Editing a helical minibinder against a fungal cytochrome c oxidase subunit 6B-like protein

The target was cytochrome c oxidase subunit 6B-like protein new16 from Microascales, or possibly one domain of it: MGLFGSSKEETRREAVRSGSAVPTRSERLLCWAARDAYFACLDANNIVNAHAEAAAAAAKCPAESKEFERDCARQWVKYFKDWRVADDARRKRIEKLEKEGAEPINLAVRPVN

The starting binder had 67 residues: GKKEKAKEILRLLLPILKELANSSKNSERYQAAIKMVQAALQEEEDEEDLIDIIIFIVNFILFQANQ

Predicted structure:
């Protein structure tokens, strides 16, 4: 009874991870929650690029990494890690442009503020 | 109501995803997104979940376009 339930459960999880089965609503929500927990752990450890810093991510965030890879399709795991890097680069570019825009505007309106 | 409008938006996003999948280097990701939208249209999802999926798909398209 419990043994067969565990076997069916692991087969379903692998089908979701491999992409051969489409996640249910419940499975999607578990994936997104696991992603958020993993990213929160990466934030706490100043890791942006989980691919480039894979060893540090595994050492600092092992439980979160395990849950993220357990609950999400592998394609989404890769996408979310790629997205995180692009999002960080975008935020840093926006910060740089705001500084550059603020500096020229301040110099034009208030020359030395 | 709003649930049917959300489904209508997903139905409009579906051909966009299919077009992008055909012209993309990473069609496998687009296929996964297509499957998510198709499942959302077939399953009983409440309005909040449909809106969350729309936001996810729009963000996904924007990310892929910026690659």
């Amino acid at each position: 009874m419990g043994l067969f339930g565990s076997s069916k459960e692991e087969t379903r999880r692998e089908a979701v991870r491999s992409g051969s089965a489409v996640p249910t609503r419940s499975e999607r929500l578990l994936c997104w929650a696991a992603r958020d927990a993993y990213f929160a752990c990466l934030d706490a450890n100043n890791i942006v690029n989980a691919h480039a810093e894979a060893a540090a991510a595994a050492a600092k965030c092992p439980a979160e990494s395990k849950e993220f890879e357990r609950d999400c399709a592998r394609q989404w795991v890769k996408y979310f890690k790629d997205w995180r890097v692009a999002d960080d680069a975008r935020r840093k570019r926006i910060e740089k442009l705001e500084k550059e825009g603020a500096e020229p505007i301040n110099l034009a309106v208030r020359p030395v503020n | 109501g709003k649930k049917e409008k959300a489904k209508e938006i997903l139905r409009l996003l579906l051909p966009i995803l299919k077009e992008l999948a055909n012209s993309s280097k990473n069609s496998e990701r687009y296929q996964a997104a297509i499957k998510m939208v198709q499942a959302a249209l077939q399953e009983e999802e409440d309005e909040e979940d449909l809106i969350d999926i729309i936001i996810f798909i729009v963000n996904f398209i924007l990310f892929q376009a910026n690659q």

The site centred on the target's aromatic Trp32, Trp76, Tyr79, Phe80 and Trp83. The binder's third helix covered them with Phe56, Phe60 and Phe63, while its second helix set Ala32, Ala33 and Met36 against target Trp76. Around this patch, binder Glu45, Asp49 and Arg29 formed salt bridges with target Arg28, Arg25 and Asp82, respectively.

All structures and binding outcomes here were computed by a model, and none was measured. Each candidate was an edited copy of the baseline, the best binder up to that point, and was compared with it.

The first candidate had methionine in place of Ala32, arginine in place of Ala33 and histidine in place of Asp52. It scored far below the baseline. The binder docked differently: positions 32 and 33 left target Trp76, and position 52 moved from target Trp32 to Tyr79, Phe80 and Trp83. Any of the three edits could have driven the rearrangement.

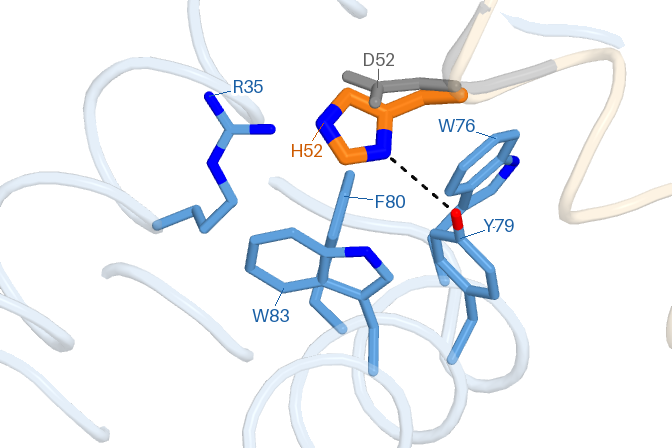
Histidine (orange) in place of Asp52 (gray) near target Tyr79, Phe80 and Trp83 (blue), with the old binder laid onto the new pose. Each close-up shows one of several predicted models, with close polar atoms joined by dashes; the discussion ignores those that don't recur across predictions.

Leucine in place of Met36 was predicted to destabilize the complex. Methionine had reached target Trp76, whereas the shorter, branched leucine lay against target Arg28. Binder Lys35 gained a hydrogen bond to the backbone of target Gly19, but in this setting that apparently did not make up for less cover on the tryptophan.

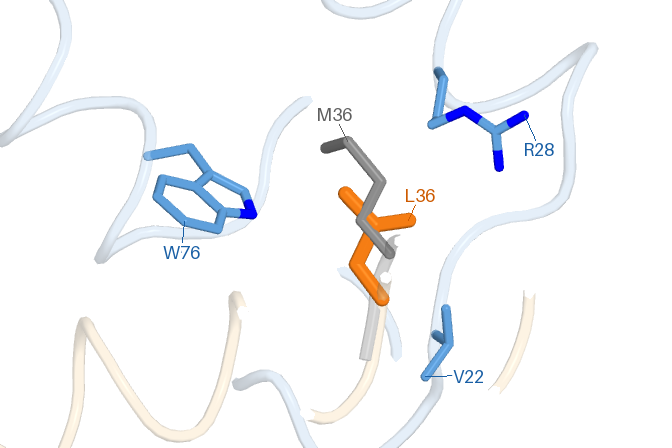
Leucine in place of Met36, with target Val22, Arg28 and Trp76.

With glutamine in place of Met36, tyrosine in place of Ile53 and leucine in place of Phe56, the next candidate scored far below the baseline. The model could not place it reliably, leaving no new contacts to read. Phe56 had touched target Trp32, Trp76, Tyr79 and Phe80, so losing its ring was one plausible cause among the three.

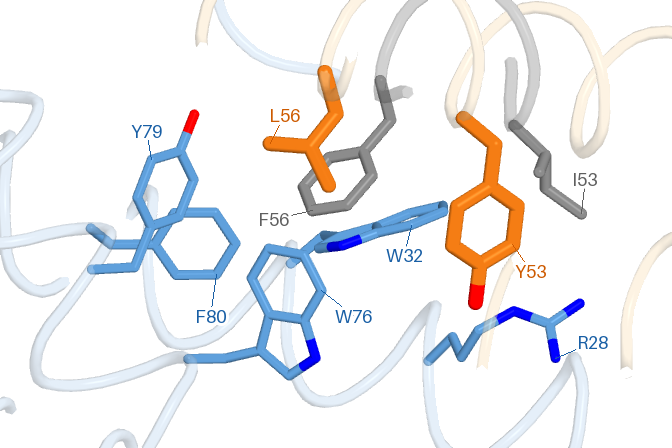
Leucine in place of Phe56 and tyrosine in place of Ile53, near target Arg28, Trp32 and Trp76.

Asparagine in place of Glu43, tyrosine in place of Phe56 and tryptophan in place of Phe63 were together predicted to destabilize the complex greatly. No dependable binding arrangement emerged. Glu43 had lacked a steady target partner, which cast suspicion on the ring edits: an added hydroxyl or a bulkier ring may not fit where phenylalanine did.

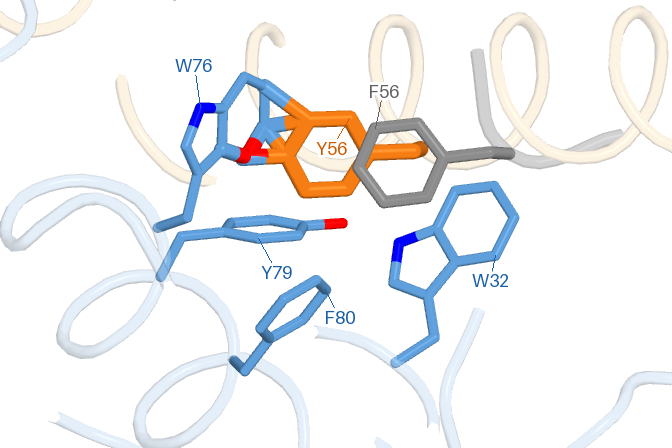
Tyrosine in place of Phe56, among target Trp32, Trp76, Tyr79 and Phe80.

A candidate with valine in place of Lys35, leucine in place of Ile53 and lysine in place of Phe56 scored far below the baseline. Its position on the target was uncertain. Burying lysine's charge where Phe56 had sat would probably be costly, though the other edits also altered residues touching target Val22 and Arg28.

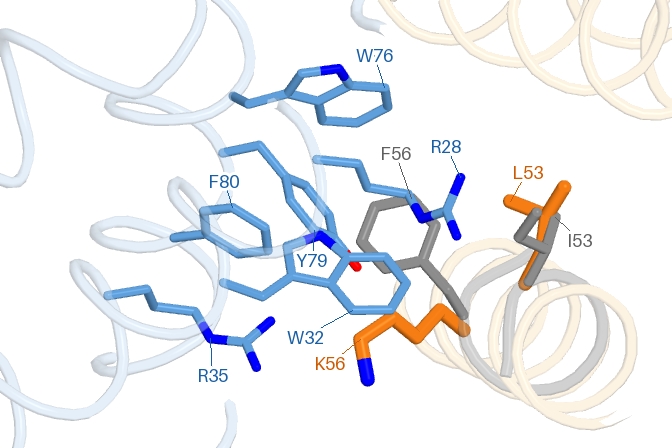
Lysine in place of Phe56 and leucine in place of Ile53, laid onto the earlier pose near target Arg28, Trp32 and Phe80.

Leucine in place of Ala32 scored above the baseline. Alanine had touched only target Trp76, and leucine kept that contact while reaching target Gln75. The larger nonpolar side chain probably filled spare room beside the tryptophan. This edit was carried forward into the new baseline.

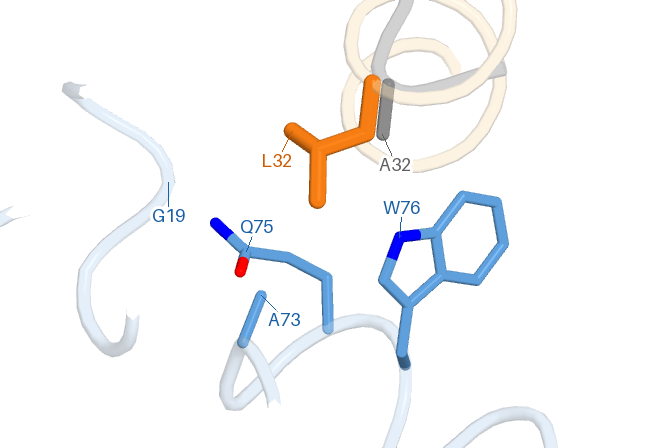
Leucine in place of Ala32, with target Gly19, Ala73, Gln75 and Trp76.

Asparagine in place of Ala33 scored about level with the baseline and was set aside. It turned a packing contact with target Trp76 into a hydrogen bond, and binder Glu48 gained a salt bridge to target Arg25. However, binder Glu28 and Leu32 stopped packing against target Gln75, so gains and losses may have cancelled.

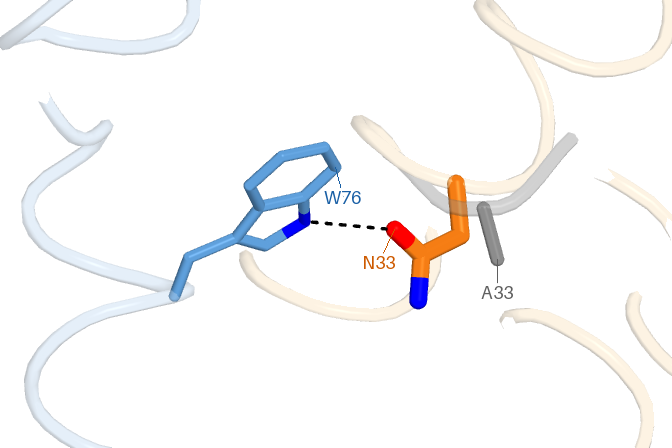
Asparagine in place of Ala33, beside target Trp76.

Leucine in place of Met36, now alongside Leu32, left predicted stability about unchanged and was not kept. Position 36 again traded target Trp76 for Arg28, while binder Ala39 gained contact with target Val22. Perhaps Leu32 now covered the tryptophan well enough to make methionine dispensable. An edit's effect can depend on its neighbours.

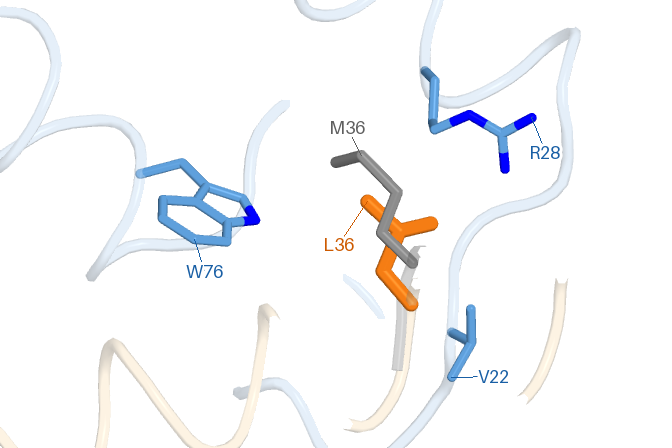
Leucine in place of Met36, near target Val22, Arg28 and Trp76.

Serine in place of Gln31, proline in place of Ile55 and alanine in place of Asn59 together scored below the baseline. None of these positions did more than graze the target, before or after. Proline lacks the backbone hydrogen that a helix needs and may have distorted the turn bearing Phe56, but it was not tested alone.

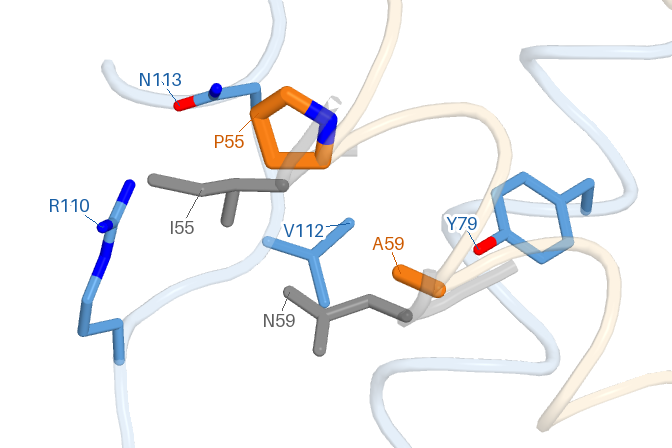
Alanine in place of Asn59 and proline in place of Ile55, near target Tyr79, Arg110 and Val112.

Glutamine in place of Leu13, proline in place of Ile55 and alanine in place of Asn59 were predicted to destabilize the complex severely. The binder had no trustworthy placement. Leu13 lay in its first helix without steady target contact, so a polar residue there may have weakened the binder's own fold, compounding the proline.

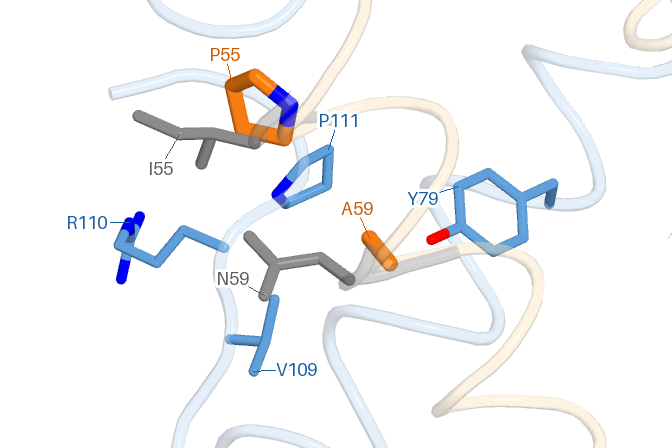
Alanine in place of Asn59 and proline in place of Ile55, with target Tyr79, Val109, Arg110 and Pro111.

Next came tyrosine in place of Phe56, leucine in place of Phe60 and threonine in place of Phe63, which scored far below the baseline. All three phenylalanines had rested against target Tyr79, and without them the model settled on no clear complex. The row of rings probably mattered, although their separate shares could not be told.

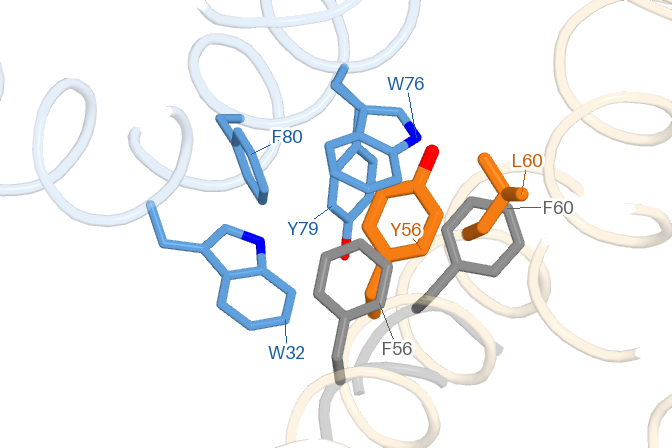
Tyrosine in place of Phe56 and leucine in place of Phe60, with target Trp32, Trp76, Tyr79 and Phe80.

Histidine in place of Phe56 was predicted to destabilize the complex greatly. Histidine hydrogen-bonded with target Arg35 and Tyr79 and touched target Phe80 and Trp83, but lost the packing against target Trp32 and Trp76. This single edit suggested that polar contacts could not substitute for a nonpolar ring next to those two tryptophans.

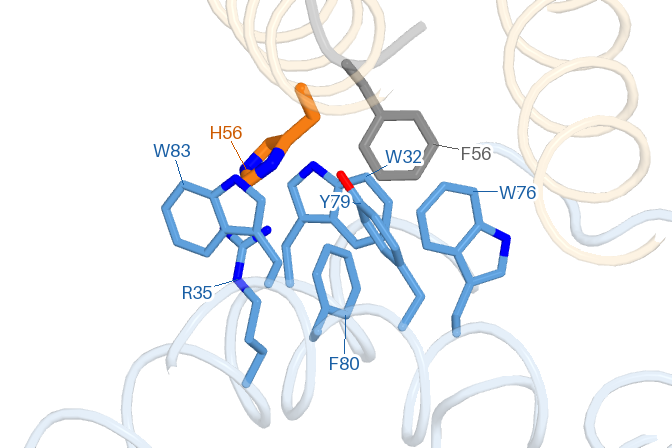
Histidine in place of Phe56, among target Trp32, Arg35, Trp76, Tyr79, Phe80 and Trp83.

Lysine in place of Ser23 made no appreciable difference to the prediction, and the baseline stood. Neither residue at this first-helix position made lasting contact with the target.

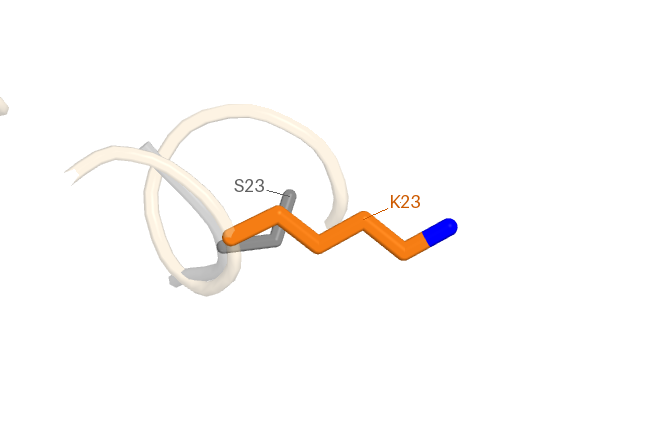
Lysine in place of Ser23, with no target residue near enough to draw.

The candidate with proline in place of Lys35, valine in place of Phe56 and tyrosine in place of Phe60 scored far below the baseline. It could not be docked with confidence. Proline may have bent the second helix where Lys35 had met target Val22, and valine was probably too small to span the aromatic patch.

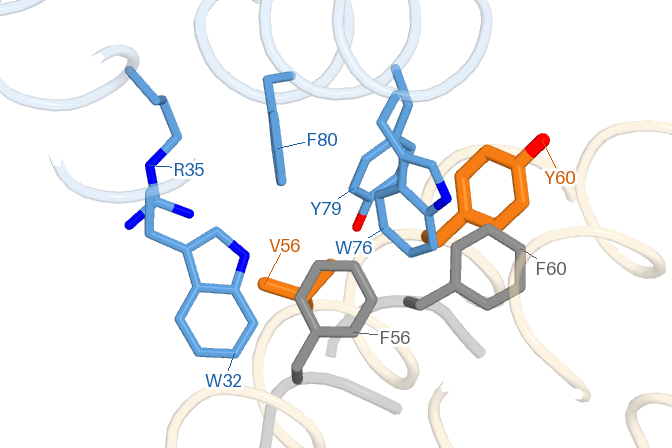
Valine in place of Phe56 and tyrosine in place of Phe60, near target Trp32, Trp76 and Tyr79.

Asparagine in place of Ala33, leucine in place of Met36 and tyrosine in place of Glu45 were predicted to stabilize the complex, and all three entered the baseline. Asn33 hydrogen-bonded to target Trp76, and Leu36 now touched target Val22, Arg28 and Trp76 at once. Tyr45 gave up glutamate's salt bridge and only brushed target Val22 and Arg28. Elsewhere, binder Lys35 bonded to the backbone of target Gly19 and binder Glu48 paired with target Arg25, while binder Arg29 lost its bridge to target Asp82.

The first two edits had each been neutral on the same baseline, and the tyrosine was never tried alone. The combination may have seated the second helix more snugly, but no single edit could take the credit.

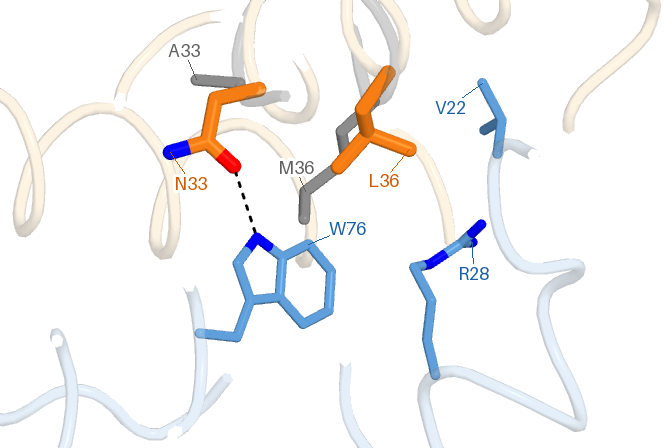
Leucine in place of Met36 and asparagine in place of Ala33, with target Val22, Arg28 and Trp76.

Proline in place of Ser27, alanine in place of Arg29 and glutamate in place of Asp52 scored on a par with the baseline and were not adopted. Positions 27 and 29 had little or no target contact. The longer Glu52 added a salt bridge to target Arg28 and a hydrogen bond to target Trp32 but left target Asn113. The contacts did not explain why the added bonds brought no net gain.

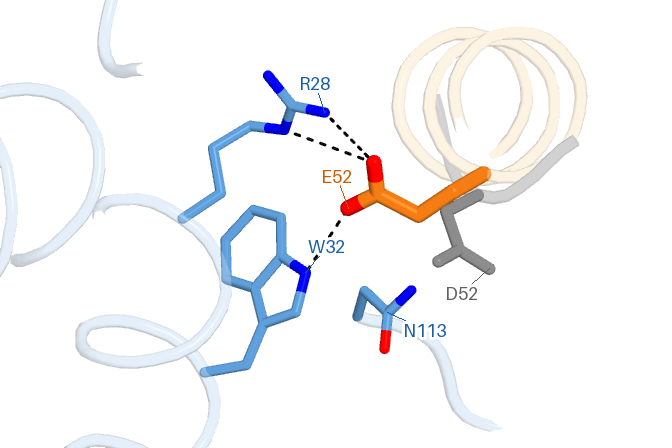
Glutamate in place of Asp52, with target Arg28, Trp32 and Asn113.

With serine in place of Ile55, predicted stability stayed about the same, and the baseline was retained. Isoleucine had leaned on target Val112, whereas serine only skimmed it and target Asn113. This contact with the target's terminal loop apparently contributed little.

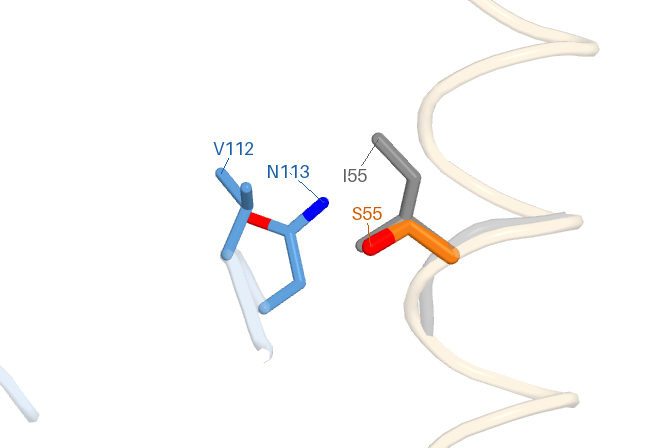
Serine in place of Ile55, beside target Val112 and Asn113.

Glutamine in place of Asn33, tryptophan in place of Phe56 and arginine in place of Phe63 scored far below the baseline. No reliable complex was modelled. Tryptophan may have crowded the aromatic patch, and arginine may have been a poor substitute for the ring against target Tyr79, Trp83 and Ala86, even with target Asp82 nearby.

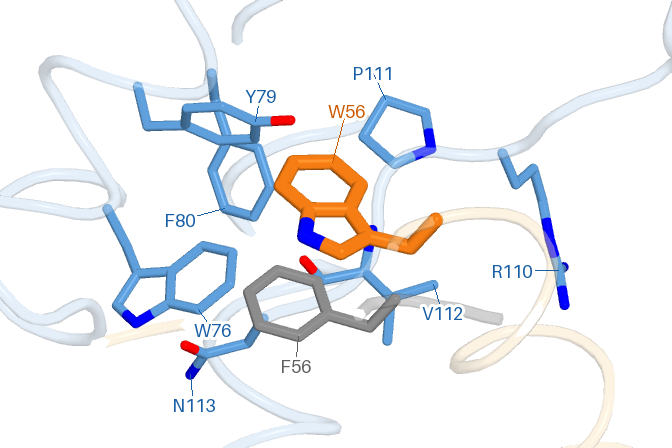
Tryptophan in place of Phe56, near target Trp76, Tyr79, Phe80 and Asn113.

The best design overall carried Leu32, Asn33, Leu36 and Tyr45, had a confidently modelled interface and scored far above the starting binder: GKKEKAKEILRLLLPILKELANSSKNSERYQLNIKLVQAALQEEYDEEDLIDIIIFIVNFILFQANQ

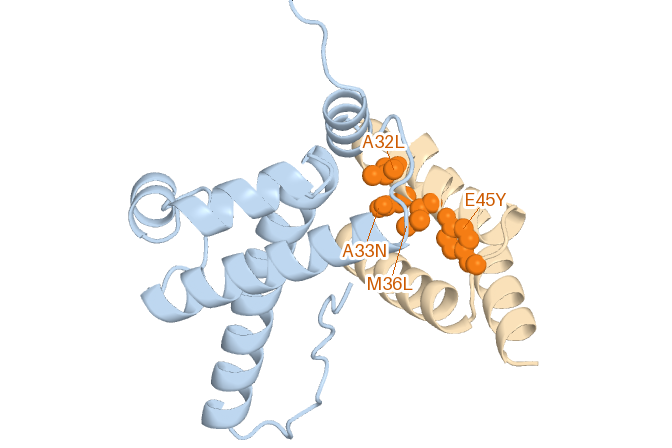
The whole final complex, with the target pale blue, the binder pale orange and side chains that differ from the start as orange spheres.

The predictions favored an unbroken third helix presenting Phe56, Phe60 and Phe63 to the target's aromatic patch. The case was strongest for Phe56, since every candidate that replaced it scored far lower, including one with no other edit. Phe60 and Phe63 were only ever changed alongside it. On the second helix, the predictions favored leucine at 32 against target Trp76, then a hydrogen-bonding asparagine at 33 and a nonpolar leucine at 36 in combination with Tyr45 in the following loop.

At the rim, the best design set acidic Glu48 and Asp49 against target Arg25 and Arg28, though neither binder residue was edited. Binder positions 23, 27, 29, 52 and 55 tolerated some changes. The predictions argued against smaller, larger or more polar residues at 56 and, less certainly because those edits came in groups, against proline within the contacting stretches of helix or a polar replacement for binder Leu13.